# Redesigning a minibinder for a Deinococcus fatty acid metabolism regulator

The target is the fatty acid metabolism regulator protein from Deinococcus.

Target sequence: MIVKPAEHAEKALIERILDGQYPQGSFLPSERDLAGLLGVTRPTLREALQRLSRDGWLEIQQGKPTRVRHYWQEGGLALLGSLATHENITPFIPHLLQIRTDLAPSYTKMAVENNPQAVEQHLSRTPEIPEDFVRFDWELHRLLCLESGNPLYVLVLNGFREVYASAGLLYFQTQDARDLSGNFYRELREAAIQKDALKAAELARTVCLNSQKLWSRGLS

Starting binder: MTREERVENQGKFLGNILKRMIEKGDIDKERAIKVMDLWIKIKGFMDNEEAREGIKKIVLKIINE

All structures and binding outcomes here were predicted by computation, and none was measured in an experiment.

## The two helices along target L169 and L170

The first mutant, L14I/I17N, changed the binder's helix 1, where L14 packed against target L170 and I17 against target L219. It was predicted to be severely damaging. No reliable binding pose emerged. Asparagine is a polar partner for a leucine, and isoleucine branches closer to the backbone than leucine does, so either mutation could have disturbed the packing.

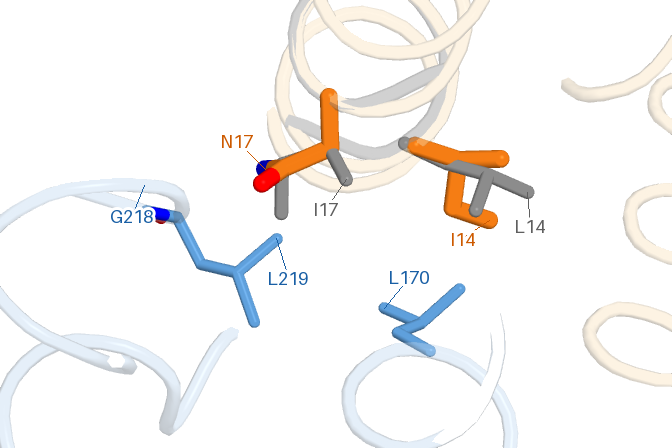
I17N and L14I, overlaid on the earlier pose near target L170, G218 and L219, with old side chains gray, new ones orange and target residues blue. These views use one predicted model apiece and draw its polar contacts as dashes; a bond that most other predictions lack is treated as absent in the text.

K24I/R31K/V35I reached into helix 2. Binder K24 had no stable target contact, R31 formed a salt bridge with target E131 and a hydrogen bond with Q173, and V35 rested on target L169 and Q173. The prediction was again one of heavy damage, with no dependable pose. Lysine keeps the charge but lacks arginine's reach and forked hydrogen-bonding tip, while isoleucine may have crowded the valine's site.

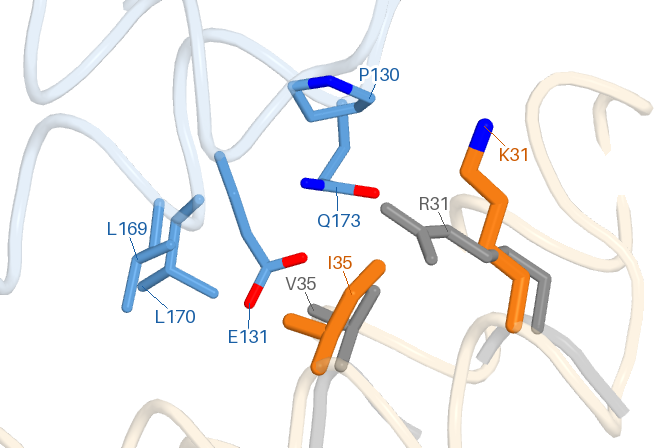
R31K and V35I beside target E131, L169 and Q173.

R31F/V35L replaced the same arginine and valine, the partners of target E131, L169 and Q173. This pair was also predicted to be highly damaging. The model could not place the binder with confidence. Phenylalanine cannot form a salt bridge, and leucine again added bulk at position 35.

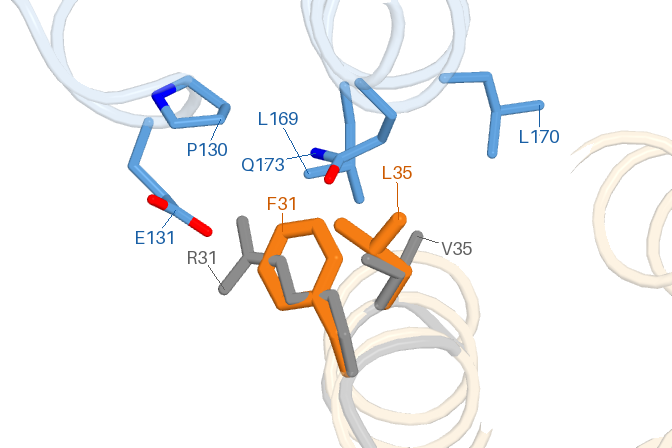
V35L and R31F, overlaid on the earlier pose near target E131, L169 and Q173.

In Q10Y/L14F/K43Q, binder Q10 had leaned on target N88 and L14 on L170, while K43 had hydrogen-bonded to the backbone of target A84 and packed against S166. The mutant was predicted to be damaging. Y10 and F14 kept the old partners, and Q43 hydrogen-bonded to target S166 instead. Binder M21 and W39 gained target L219 and T90 respectively, but binder F13 lost L170, V35 lost L169 and I42 lost S166. The larger rings may have shifted how the helices sat.

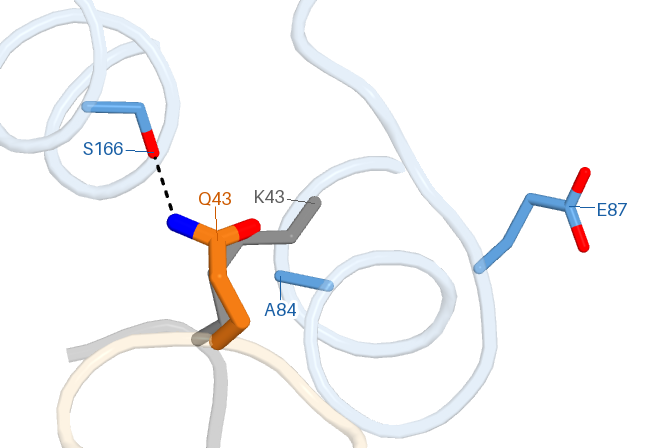
K43Q near target A84, E87 and S166.

F13W/L38E/W39Y altered both helices. Binder F13 lay against target T90 and L170, L38 against L169, and W39 across S166, L169 and L170. The combination was predicted to be advantageous and became the incumbent, carrying all three mutations forward. Each new residue kept its predecessor's partners, although binder M1 lost a backbone bond to target L18, and binder R6 lost H86 and E87. The contacts did not explain the gain. A larger ring at 13 and a smaller one at 39 may have fitted better around target L170, with glutamate still packing through its carbon stem.

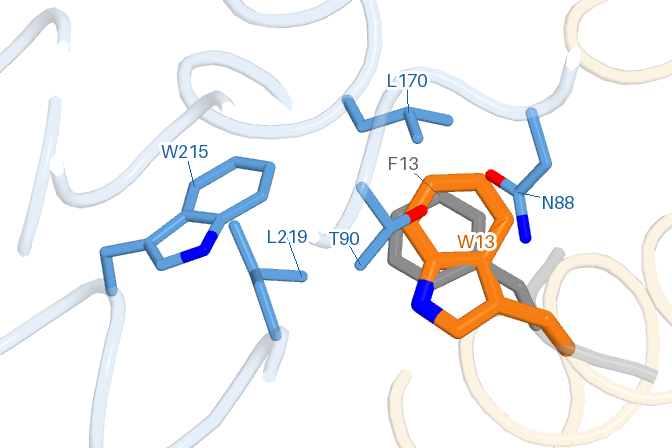
F13W among target T90, L170, W215 and L219.

## Around target Q173, L170 and G218

I27V/R31N/V35F combined a binder loop position that only grazed target Q173 with the E131 salt bridge of R31 and the L169 and Q173 packing of V35. Against the new incumbent, it was predicted to be severely damaging. No trustworthy pose remained. Asparagine is short and neutral, and a phenyl ring probably needed more room than valine's site offered.

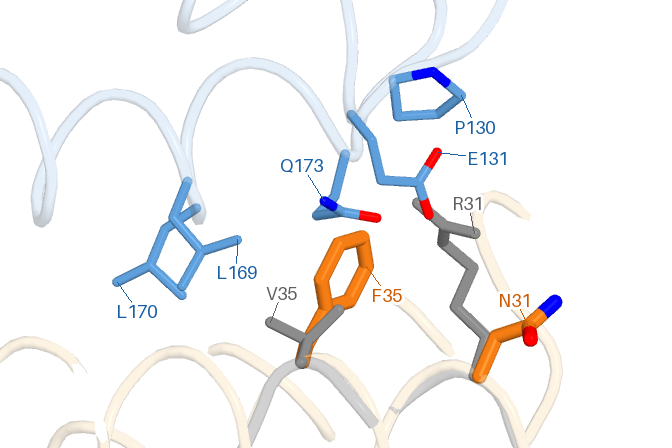
V35F and R31N, overlaid on the earlier pose near target E131, L169 and Q173.

L14K/V35L changed the binder residues resting on target L170 and on L169 and Q173. The predicted damage was large here too. The binder found no settled placement. Burying a charged lysine against leucine is usually costly, though the enlarged residue 35 may also have contributed.

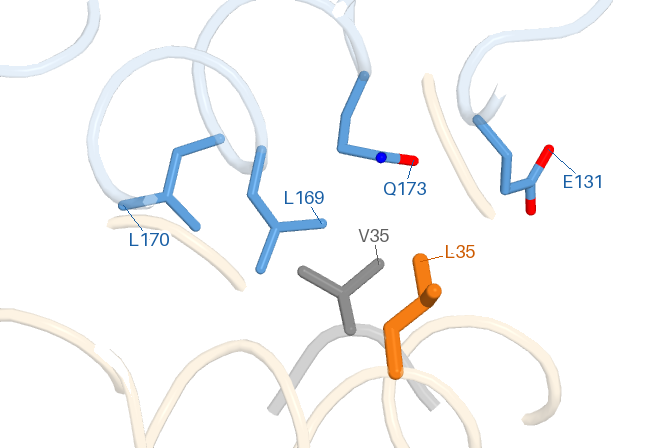
V35L, overlaid on the earlier pose near target L169, L170 and Q173.

L14V/R20F shortened the binder's leucine against target L170 and replaced an arginine hydrogen-bonded to the backbone of target G218. It was predicted to be strongly damaging, and its pose was uncertain. Valine may have fallen short of L170, and phenylalanine has no side-chain donor to offer a backbone carbonyl.

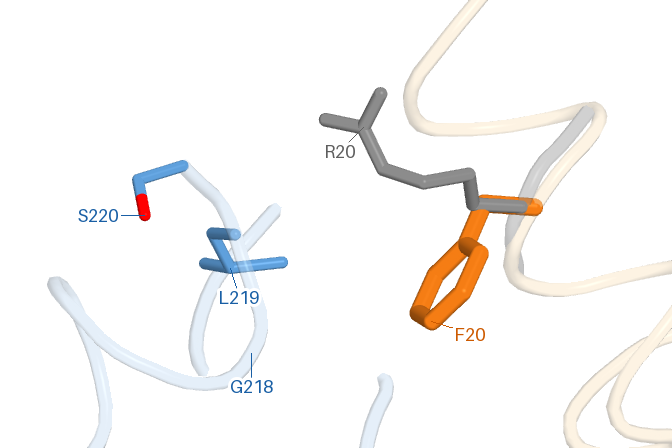
R20F near target G218, L219 and S220.

In L14F/M21Q, both original binder residues packed against target L170, with M21 also reaching Q173. The model predicted severe damage and gave no convincing pose. F14 had allowed a pose in an earlier mutant, which cast suspicion on placing a polar glutamine against L170. The accompanying mutations and the incumbent differed, however, so the comparison isolated nothing.

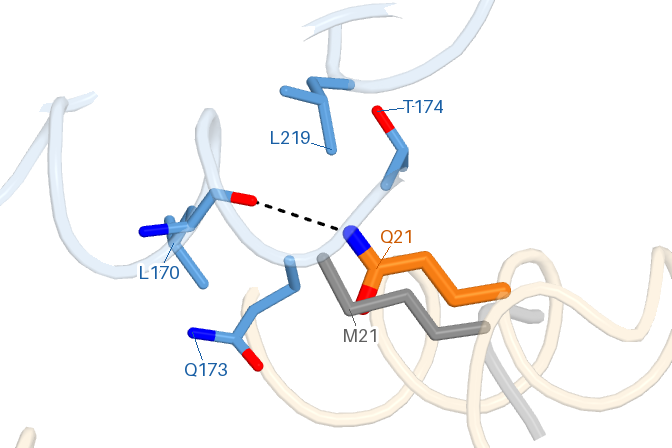
M21Q beside target L170, Q173, T174 and L219.

R31Y/G44I replaced the binder's link to target E131 and Q173, along with a loop glycine that brushed target T85. It was predicted to be highly damaging. Y31 hydrogen-bonded to E131, but the salt bridge and the Q173 bond were gone, and binder V35 lost target L169. I44 made only glancing contact with target T85 and H86. A neutral hydroxyl was probably a weak substitute for arginine, and isoleucine may have strained a turn suited to glycine.

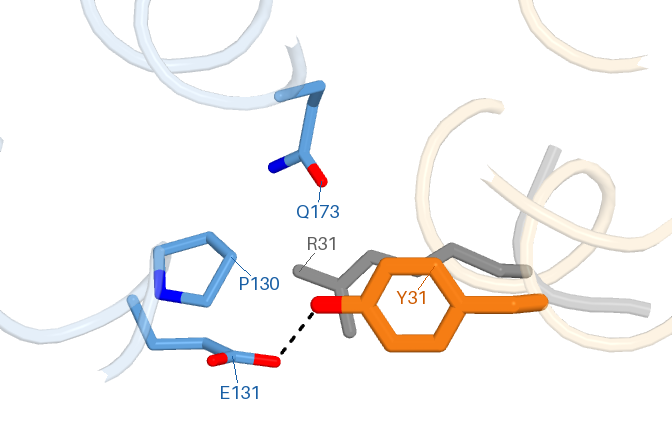
R31Y near target P130, E131 and Q173.

## The aromatic core and its flanks

Q10H/I17V changed the binder's helix 1 contacts with target N88 and L219. This mutant was predicted to be advantageous, and it became the incumbent with both mutations retained. H10 and V17 kept the same partners. Binder M1 regained its backbone bond to target L18, and binder R6 gained L18 packing and recovered its bond to the H86 backbone, while binder R3 lost its salt bridge to target E15. A compact ring and a slightly smaller hydrophobic residue may have let the helix settle differently, but neither could be credited alone.

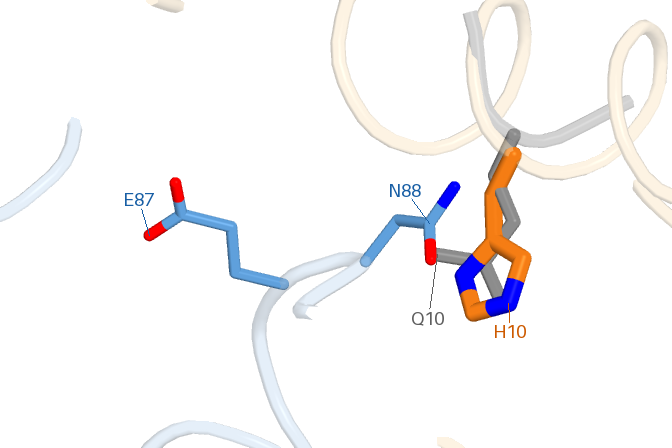
Q10H beside target E87 and N88.

I27V/Y39A trimmed the binder's marginal contact with target Q173 and removed the ring spanning target S166, L169 and L170. The predicted result was severely damaging. The complex had no reliable pose. Since I27 contributed little contact, the gap left by alanine was the likelier cause.

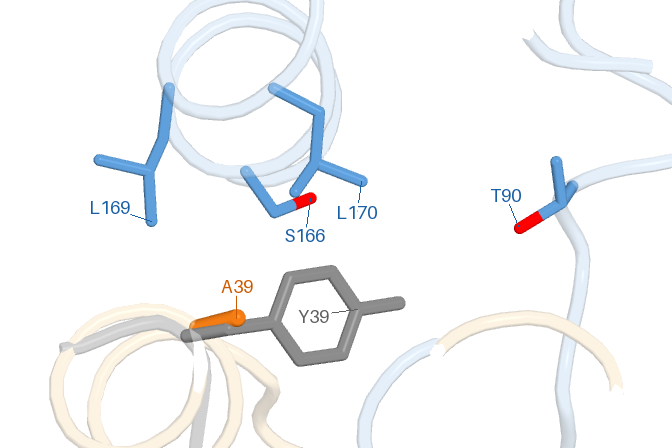
Y39A, overlaid on the earlier pose near target S166, L169 and L170.

R6K/W13K/R31Y touched three separate sites. Binder R6 formed a salt bridge with target E15, packed against L18 and E87, and bonded to the H86 backbone. Binder W13 covered target T90 and L170 and bonded to the L219 backbone, while R31 held target E131 and Q173. Heavy damage was predicted, with no credible pose. Swapping a broad ring for a charge beside L170 probably compounded the loss of the arginines.

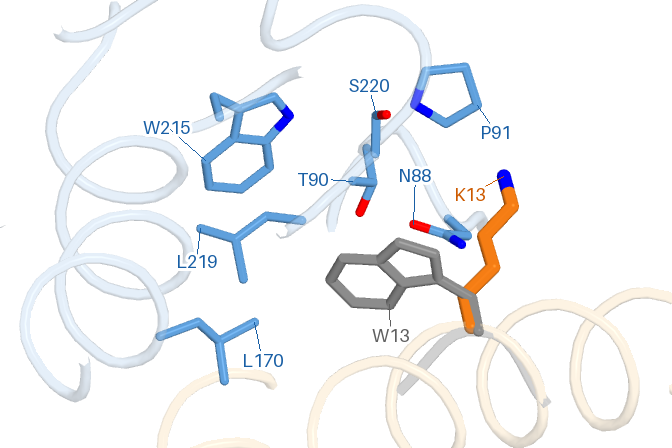
W13K, overlaid on the earlier pose near target T90, L170, W215 and L219.

## The edge near target E15 and H86

R6H/H10Y/D26H replaced binder R6, with its network around target E15 and H86, together with H10 on target N88 and the loop residue D26 on target T174. It was predicted to be strongly damaging. Y10 and H26 kept their partners, and H6 still met target H86 and E87, but no longer E15 or L18. Binder M21 gained target L219, whereas binder M1 lost L18, W13 lost its L219 bond and L14 lost L170. Histidine, shorter and mostly neutral, may have anchored helix 1 less well.

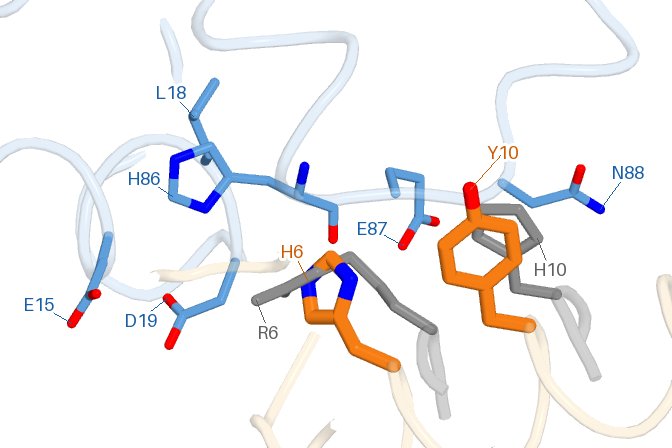
R6H and H10Y near target E15, H86, E87 and N88.

R6K/M46L changed the same arginine and a binder loop methionine, which packed against target E15 and H86 and made backbone hydrogen bonds with K11 and T85. The pair was predicted to be damaging. K6 formed salt bridges with target D19 and E87 in place of E15, while L46 had no lasting contact and binder F45 took over target T85 and H86. Binder M1 lost target L18, I42 lost L169 and K43 lost A84. The loop appeared to have shifted, and keeping the charge at position 6 had not preserved arginine's network.

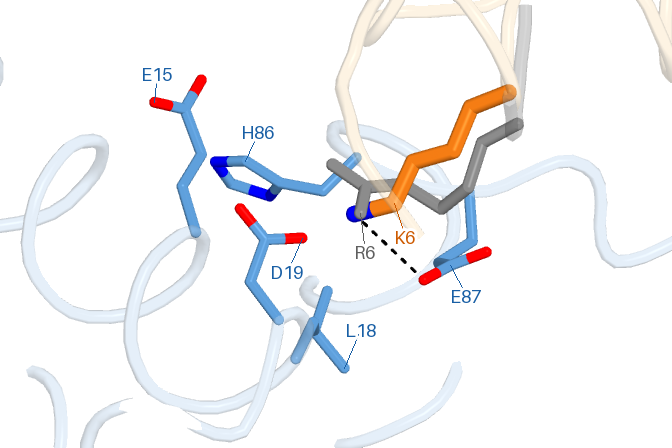
R6K among target E15, D19, H86 and E87.

R3A/Y39M/F45L changed binder residues that skimmed target E15 and T85, plus the tyrosine across target S166, L169 and L170. It was predicted to be severely damaging. A3 made a backbone bond to target D19, L45 packed against target H86, and M39 kept the tyrosine's partners. Yet binder W13 lost its bond to target L219, L14 lost L170 and V17 lost L219. A rigid ring at 39 may have helped support the neighbouring helix in a way flexible methionine could not.

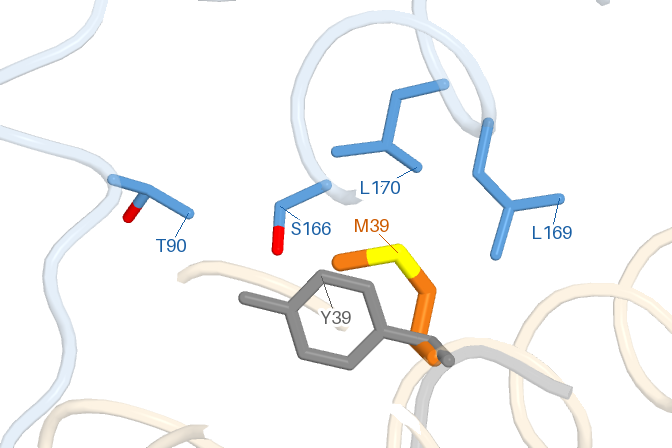
Y39M near target T90, S166, L169 and L170.

## The whole interface

The best design was the incumbent left by Q10H/I17V, carrying Q10H/F13W/I17V/L38E/W39Y in all. It was predicted to bind far better than the starting design, with a confidently modelled interface.

Final binder: MTREERVENHGKWLGNVLKRMIEKGDIDKERAIKVMDEYIKIKGFMDNEEAREGIKKIVLKIINE

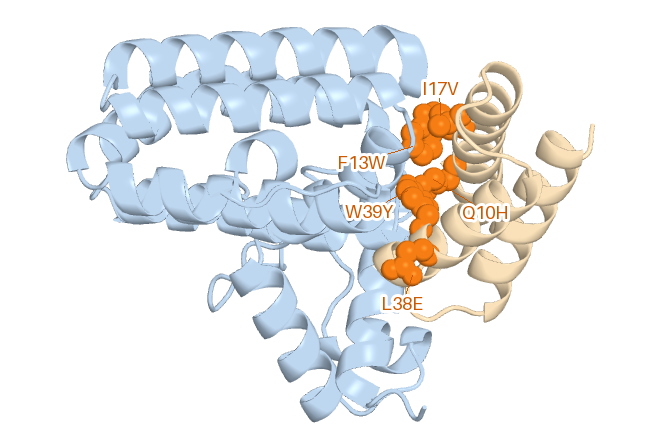
The final complex, with the target pale blue, the binder pale orange and side chains that differ from the start as orange spheres.

Every mutant combined mutations, so preferences at single positions remain inferences. The predictions favored close hydrophobic packing around target L169, L170 and L219: aromatic rings at binder positions 13 and 39, leucine at 14, methionine at 21, and compact valines at 17 and 35, with I42 alongside. Binder position 38 accommodated glutamate, and histidine at 10 suited target N88.

Around that core, the predictions favored arginines at binder position 31 for target E131 and Q173, at 6 for E15 and the H86 backbone, and at 20 for the G218 and S220 backbone. Binder K43, M46 and D47 held the edge near target A84, T85 and K11. The changes to avoid, on these predictions, were replacing those arginines even with lysine, enlarging position 35, altering L14 or M46, removing the ring at 39, and putting polar or charged side chains at 13, 17 or 21.